Student: The target is 6,7-dimethyl-8-ribityllumazine synthase from Rhodospirillales: MPKKSGVAIVVGSFHKNECETMLAAAAGAIKERGMKLRAVVRVPGSYEKPLATKRLLQRDDVDAVVVLGIIEHGETAHGRVMGQSVSDALVNMQLDFMKPIGIGIIGPEVFPTQIQPRLVGHAVAAVAAVEVMLTGAESPYEV

The starting antibody Fv, with its heavy chain (HC) and light chain (LC) each numbered sequentially, is: VH: QVQLVQSGAEVKKPGSSVKVSCKASGGTSTAYWIHWVRQAPGQGLEWIGRIFFKAGITNYNQKFKGRATITADKSTSTAYMELSSLRSEDTAVYYCARKGPNRIRREEYWGQGTLVTVSS VL: QIQLTQSPSSLSASVGDRVTITCSASSSDNDMYWYQQKPGKAPKAWIYYTDDLLSGVPSRFSGSGSGTDYTLTISSLQPEDFATYYCQQGYGTTLTFGGGTKVEIK

Modelled complex:
Amino acid sequence: MPKKSGVAIVVGSFHKNECETMLAAAAGAIKERGMKLRAVVRVPGSYEKPLATKRLLQRDDVDAVVVLGIIEHGETAHGRVMGQSVSDALVNMQLDFMKPIGIGIIGPEVFPTQIQPRLVGHAVAAVAAVEVMLTGAESPYEV
Amino acid sequence: QVQLVQSGAEVKKPGSSVKVSCKASGGTSTAYWIHWVRQAPGQGLEWIGRIFFKAGITNYNQKFKGRATITADKSTSTAYMELSSLRSEDTAVYYCARKGPNRIRREEYWGQGTLVTVSS
Amino acid sequence: QIQLTQSPSSLSASVGDRVTITCSASSSDNDMYWYQQKPGKAPKAWIYYTDDLLSGVPSRFSGSGSGTDYTLTISSLQPEDFATYYCQQGYGTTLTFGGGTKVEIK
């Protein structure tokens, strides 16, 4: 019988109250799906997420990482550049470590009014993606 | 088929260093850990440290930090463990083991062991 | 760092006996791993994730446990089972082996 998969969470601090809502939703979804929360790492912003994730992926008790945060639309292209840079790093780490990373980062290019309605849904969807990749049990083309 | 072949037995004096090699053959993946484990005569297994072959990331048992250095050469598919400032209690068989990166990829292969004897 | 206390350190048993080996972690609710080692040979991975037997491991072996306390059980000991068994657990980025349990012929 498979034992519970270990999942860690990396969460940004930009829009702190909203990020804590995402964290609570992800933690709840991990428990509800029968996985074990191994660690929660809070980082200042999205540029810190790749290193925090890389540290967690080295742990034998961490089978997957869920990464949460918000990258808002700004006056410059800074948010778009950050969003792409961070996402590329996280995708490459999945391939390097052969462990799934659930990406629940709202944005880039999100406006403040778009944040609130996406918090729980994005967090839960990131956990759902991790579960699917950990089990290997589902294929829409297999049966 | 993956095989791990280690360098031959060594006899060393106290205070010197030893460098044991572990060559992997028969596989194409670099997404795995090479672990180093030793076993003194009549004793149990002791984990020294590991290296993630693809990225060169190392982790050490704190007991050996400062004395053990684990490296990898991807061009030759070879990992190395160097232990410095040798003492008589470092006399042991040193094993390398290849372990997969995650819960799904669970292949595990062990080298034949390398006896290192430290004597005056 | 986690310490693993394995008990007993050795035991003598006859073919057909039920054998139970225990491993206690100083703290953790991570899964336990088990290795079999015969004299003069490298260890072999035996049980992953507390109770998941690796390919080729006979069904007379079983693992169980949670929290800090774990067991390996052999339901009916066979001649090829005389070996030393080690528990192993990871914590963070480091690994620890138990002290081993030598299973000998009575």

Tutor: Every structure and outcome here is computed, and none has experimental confirmation.

Student: Would swapping the starting template for the LC T93H candidate improve our binder?

Tutor: No, it is a predicted setback. LC Thr93, in CDR-L3, rests against target Gln58 and Arg59. With histidine there, the complex cannot be modelled reliably. The ring may be too bulky for a spot that suits a short, branched side chain.

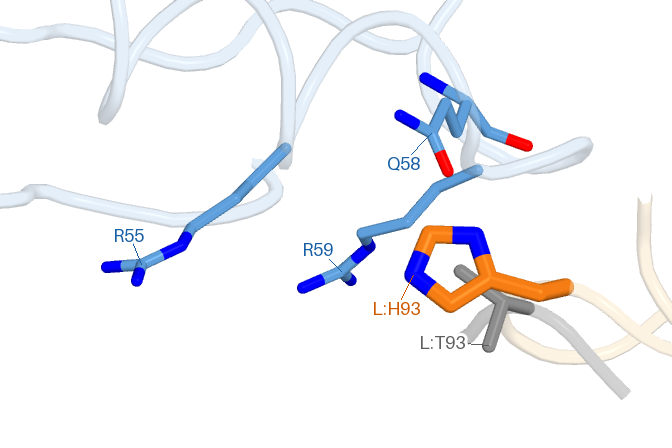
LC T93H beside target Arg55, Gln58 and Arg59, with the old side chain gray, the new one orange and target residues blue. Each close-up shows one of several predicted models, with close polar atoms joined by dashes; a bond that most other predictions lack is treated as absent in the text.

Student: Is LC G90S deleterious to binding?

Tutor: No, it is predicted to be advantageous. LC Gly90, in CDR-L3, has no consistent contact with the target, whereas serine sits against target Asp60 and hydrogen-bonds to it. A small hydroxyl is a good partner for a carboxylate, which probably outweighs the loss of packing between LC Asn30 and target Asp61. This candidate becomes the template.

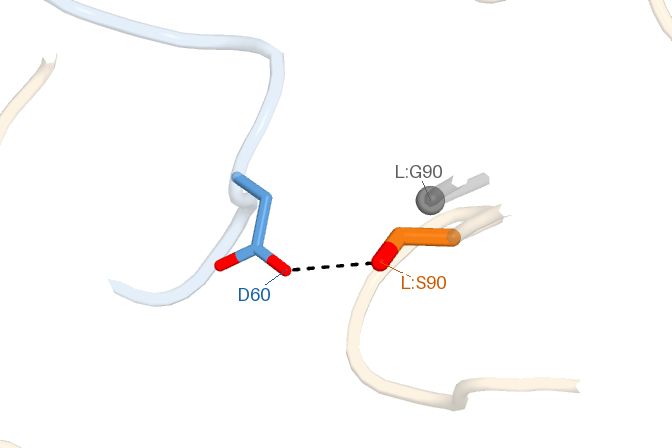
LC G90S beside target Asp60.

Student: Is it true that LC L95I would leave binding unaffected?

Tutor: Yes, predicted binding is essentially unaffected. Either side chain at this CDR-L3 position only grazes target Asp60, so moving the branch point seems to matter little. The template keeps leucine.

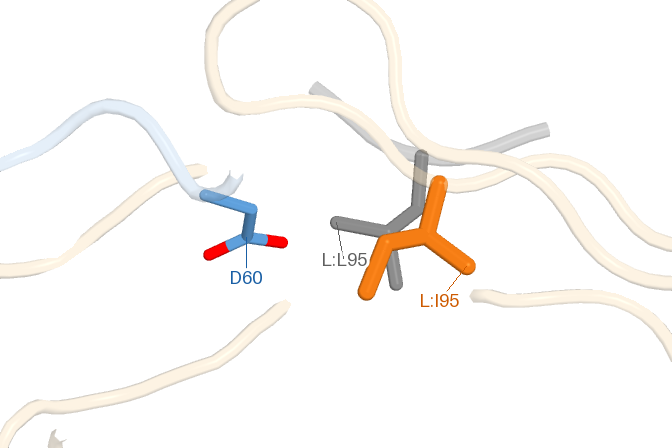
LC L95I beside target Asp60.

Student: Rank LC T93Q against the template: which binds more strongly?

Tutor: The template is predicted to bind more strongly. Its LC Thr93 lies against target Gln58, while the glutamine candidate has no dependable placement. Histidine and glutamine are both polar and larger than threonine, which suggests that compact shape matters here.

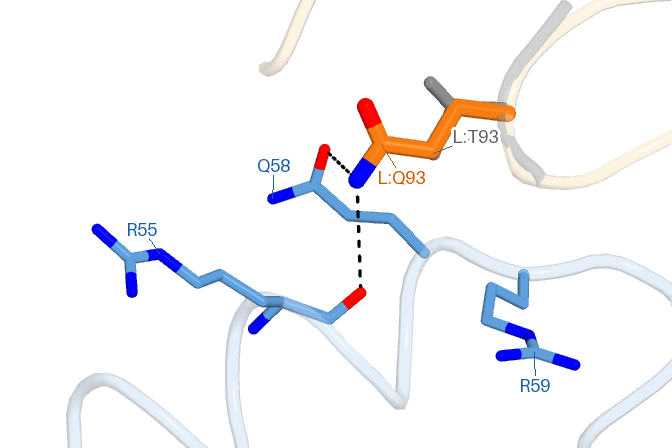
LC T93Q with target Arg55, Gln58 and Arg59.

Student: Would adopting HC R50I improve our binder?

Tutor: No, it is a large predicted setback. HC Arg50, in CDR-H2, forms a salt bridge with target Asp60 and a hydrogen bond to the backbone of target Gln58. The candidate's binding arrangement is uncertain, but isoleucine has neither the charge nor the side-chain donors for those interactions, a likely reason for the drop.

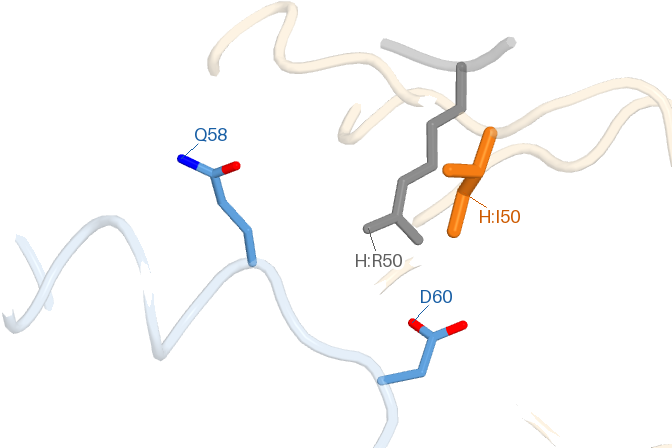
HC R50I with target Gln58 and Asp60.

Student: Is HC P101R together with HC N102H deleterious?

Tutor: Yes, severely so in the prediction. In the template's CDR-H3, HC Pro101 leans on target Met98, and HC Asn102 hydrogen-bonds to that residue's backbone. The candidate gives no trustworthy structure. Removing proline could loosen the loop, and histidine could miss the hydrogen bond, but the pair does not separate these effects.

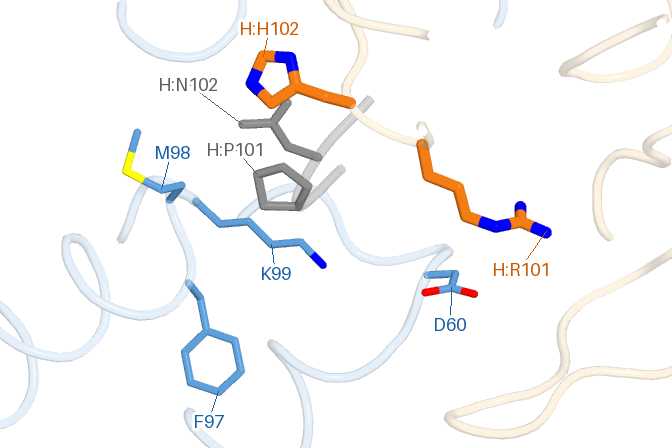
HC P101R and HC N102H laid onto the template's pose, with target Asp60, Phe97, Met98 and Lys99.

Student: Would HC P101W alone leave binding unaffected?

Tutor: No, predicted binding drops sharply. Proline fits against target Met98, whereas the tryptophan candidate cannot be placed with confidence. Offering more hydrophobic surface is apparently not enough; proline's small size or its restraint on the backbone may be what counts.

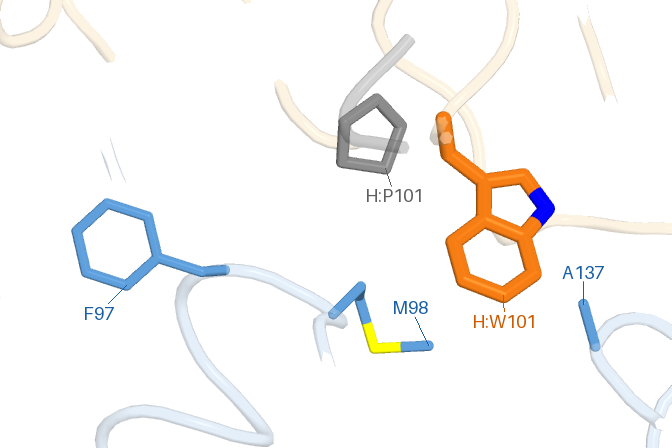
HC P101W with target Phe97, Met98 and Ala137.

Student: Between HC N102W and the template, which binds more strongly?

Tutor: The template, by a wide predicted margin. The amide of HC Asn102 bonds to the backbone of target Met98, and with tryptophan no reliable arrangement emerges. Backbone hydrogen bonds need close, well-aligned partners, and a bulky indole probably cannot take the amide's place.

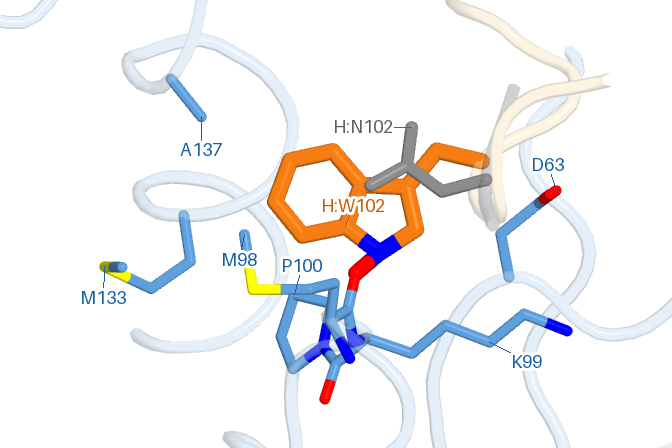
HC N102W with target Asp63, Met98, Lys99, Pro100, Met133 and Ala137.

Student: Would swapping the template for HC A55L be an improvement?

Tutor: Yes, a predicted improvement. HC Ala55, in CDR-H2, makes no lasting contact, but leucine reaches target Asp96 and Phe97 on a helix. Covering the aromatic ring with a nonpolar side chain plausibly explains the gain.

Some contacts disappear: the hydrogen bonds from HC Lys54 to the target Leu95 backbone and from HC Asn59 to target Gln58, and the packing of HC Ile57 against target Lys54. Even so, HC A55L joins the template.

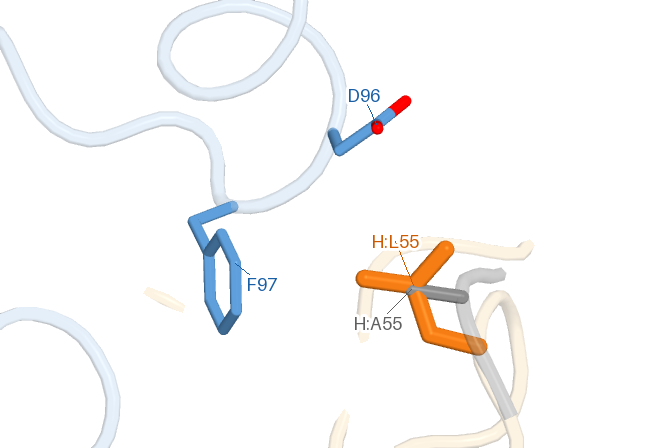
HC A55L with target Asp96 and Phe97.

Student: Is HC R50Q deleterious to binding?

Tutor: Yes, it is predicted to be strongly deleterious. Glutamine only brushes target Gln58, losing arginine's hydrogen bond to that backbone and its salt bridge to target Asp60. Polarity without arginine's reach and charge seems insufficient.

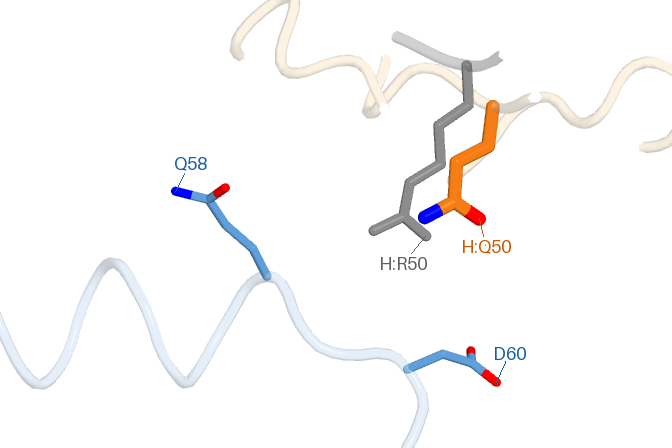
HC R50Q with target Gln58 and Asp60.

Student: Is it true that HC I104L with HC R105L would leave binding unaffected?

Tutor: No, binding is expected to rise. In CDR-H3, HC Leu104 skims target Met133 and Leu134 as isoleucine does, and also grazes target Gly136. HC Arg105 has no stable target partner, while HC Leu105 settles against target Tyr141. That nonpolar contact may help, though neither mutation is tested alone, so the credit belongs to the pair. Both enter the template.

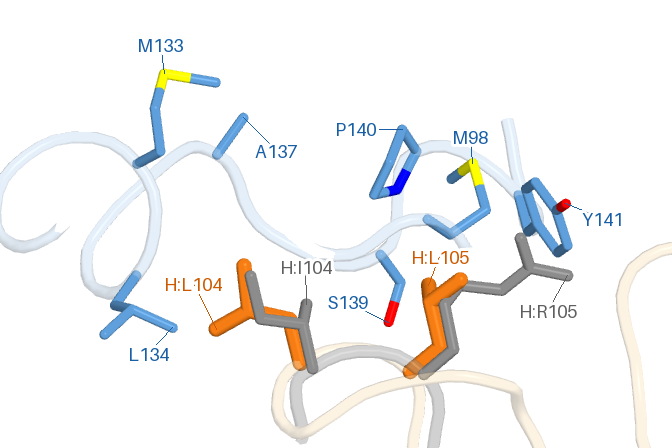
HC I104L and HC R105L with target residues including Met98, Met133, Leu134 and Tyr141.

Student: How does HC L104M rank against the template?

Tutor: They look equivalent in the prediction. Methionine trades leucine's glancing contacts with target Met133, Leu134 and Gly136 for packing against target Ala137. The position seems tolerant of similarly sized nonpolar side chains, and leucine stays.

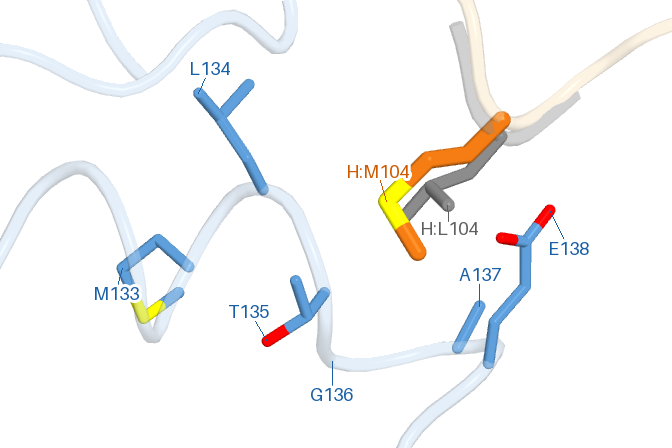
HC L104M with the target stretch from Met133 to Glu138.

Student: Would taking HC R50K with HC K54R improve our binder?

Tutor: No, the prediction is a setback. HC Lys50 keeps the salt bridge to target Asp60 and the bond to the target Gln58 backbone. HC Arg54 still lies against target Asp96, but replaces lysine's salt bridge there with hydrogen bonds to the backbones of target Leu95 and Asp96.

Elsewhere, HC Arg103 gains a hydrogen bond to target Ser5 and LC Gly92 gains a backbone hydrogen bond to target Asp61, while LC Ser90 loses its bond to target Asp60. The losses may outweigh the gains, but neither mutation can be blamed alone. Preserving charge does not guarantee the same network of contacts.

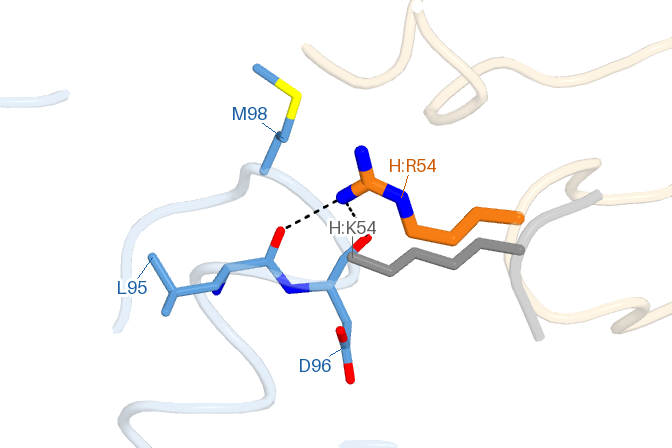
HC K54R with target Leu95, Asp96 and Met98.

Student: Is HC R50Y combined with HC I57H deleterious?

Tutor: Yes, predicted binding is far weaker. In the template, HC Arg50 holds target Gln58 and Asp60, and HC Ile57 nestles against target Gln58 and Phe97. The candidate's contacts are too uncertain to describe. Losing arginine could suffice, judging by the other replacements at HC position 50, so the effect of HC I57H remains unknown.

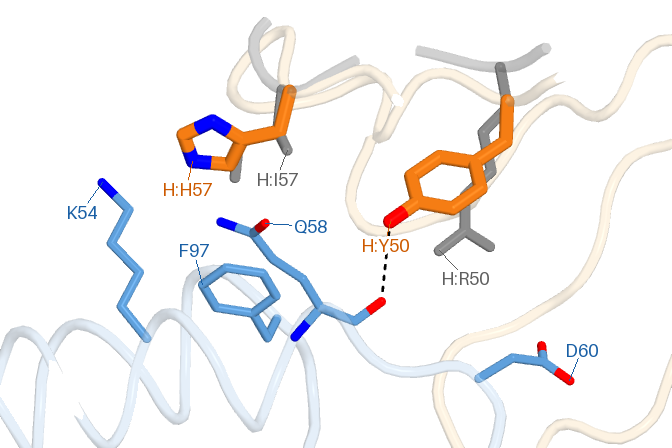
HC R50Y and HC I57H with target Lys54, Gln58, Asp60 and Phe97.

Student: Would LC T50Y leave binding unaffected?

Tutor: Yes, modelled binding is about the same. LC Thr50, in CDR-L2, scarcely reaches target Lys3, while tyrosine rests on target Lys4. LC Asp31 gains a salt bridge with target Arg38. HC Arg103 gains a hydrogen bond to the target Asp60 backbone, but loses its packing against target Asp63 and comes near the like charge of target Arg38. These changes may cancel out, and the template keeps threonine.

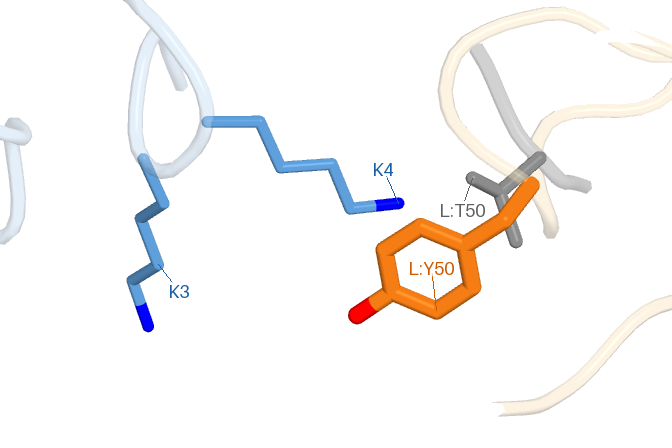
LC T50Y with target Lys3 and Lys4.

Student: Rank HC N59H against the template: which binds more strongly?

Tutor: The candidate appears stronger in the prediction. In this template, HC Asn59 of CDR-H2 hardly meets target Gln58. Histidine both hydrogen-bonds to it and packs against it, probably because the ring offers more reach and surface while remaining polar. The mutation is kept.

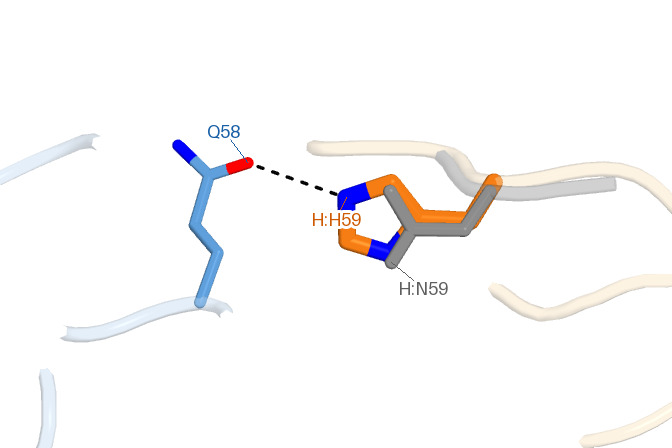
HC N59H beside target Gln58.

Student: Which design is best overall?

Tutor: The one carrying LC G90S with HC A55L, N59H, I104L and R105L. It is predicted to bind far better than the start, and its interface is modelled with confidence. Its sequence is: VH: QVQLVQSGAEVKKPGSSVKVSCKASGGTSTAYWIHWVRQAPGQGLEWIGRIFFKLGITHYNQKFKGRATITADKSTSTAYMELSSLRSEDTAVYYCARKGPNRLLREEYWGQGTLVTVSS VL: QIQLTQSPSSLSASVGDRVTITCSASSSDNDMYWYQQKPGKAPKAWIYYTDDLLSGVPSRFSGSGSGTDYTLTISSLQPEDFATYYCQQSYGTTLTFGGGTKVEIK

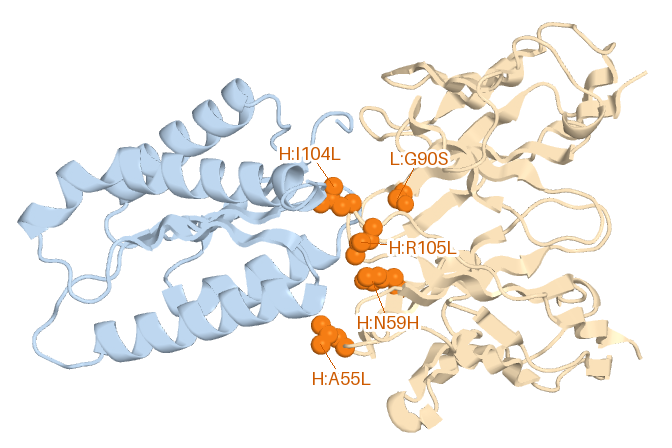
The whole final complex, with the target pale blue, the binder pale orange and the side chains that differ from the start as orange spheres.

Student: What does this target want from a binder?

Tutor: Around target Gln58 and Asp60, the predictions favor a closely fitted polar network. HC Arg50 supplies a long, positive side chain, LC Ser90 a small hydroxyl and HC His59 a hydrogen-bonding ring. LC Gly92 pairs backbone to backbone with target Asp60, and compact LC Thr93 fits against target Gln58 and Arg59.

Over target Asp96, Phe97 and Met98, they favor nonpolar cover from HC Phe52, Leu55, Ile57 and Pro101. HC Ala31 and Leu105 also lie against target Met98 in the final model, and the small amide of HC Asn102 bonds to its backbone. Salt bridges complete the interface, although none of these is tested alone: HC Lys54 with target Asp96, HC Arg103 with target Asp63, and LC Asp29 with target Lys36.

The mutations tried singly at LC 50, LC 95 and HC 104, where the template's contact is faint, make little predicted difference. The predictions argue against replacing HC Arg50, putting tryptophan at HC 101 or 102, or enlarging LC Thr93. They favor keeping those residues and modestly extending neighbors that fall short of the target, with chemistry matched to the surface they reach.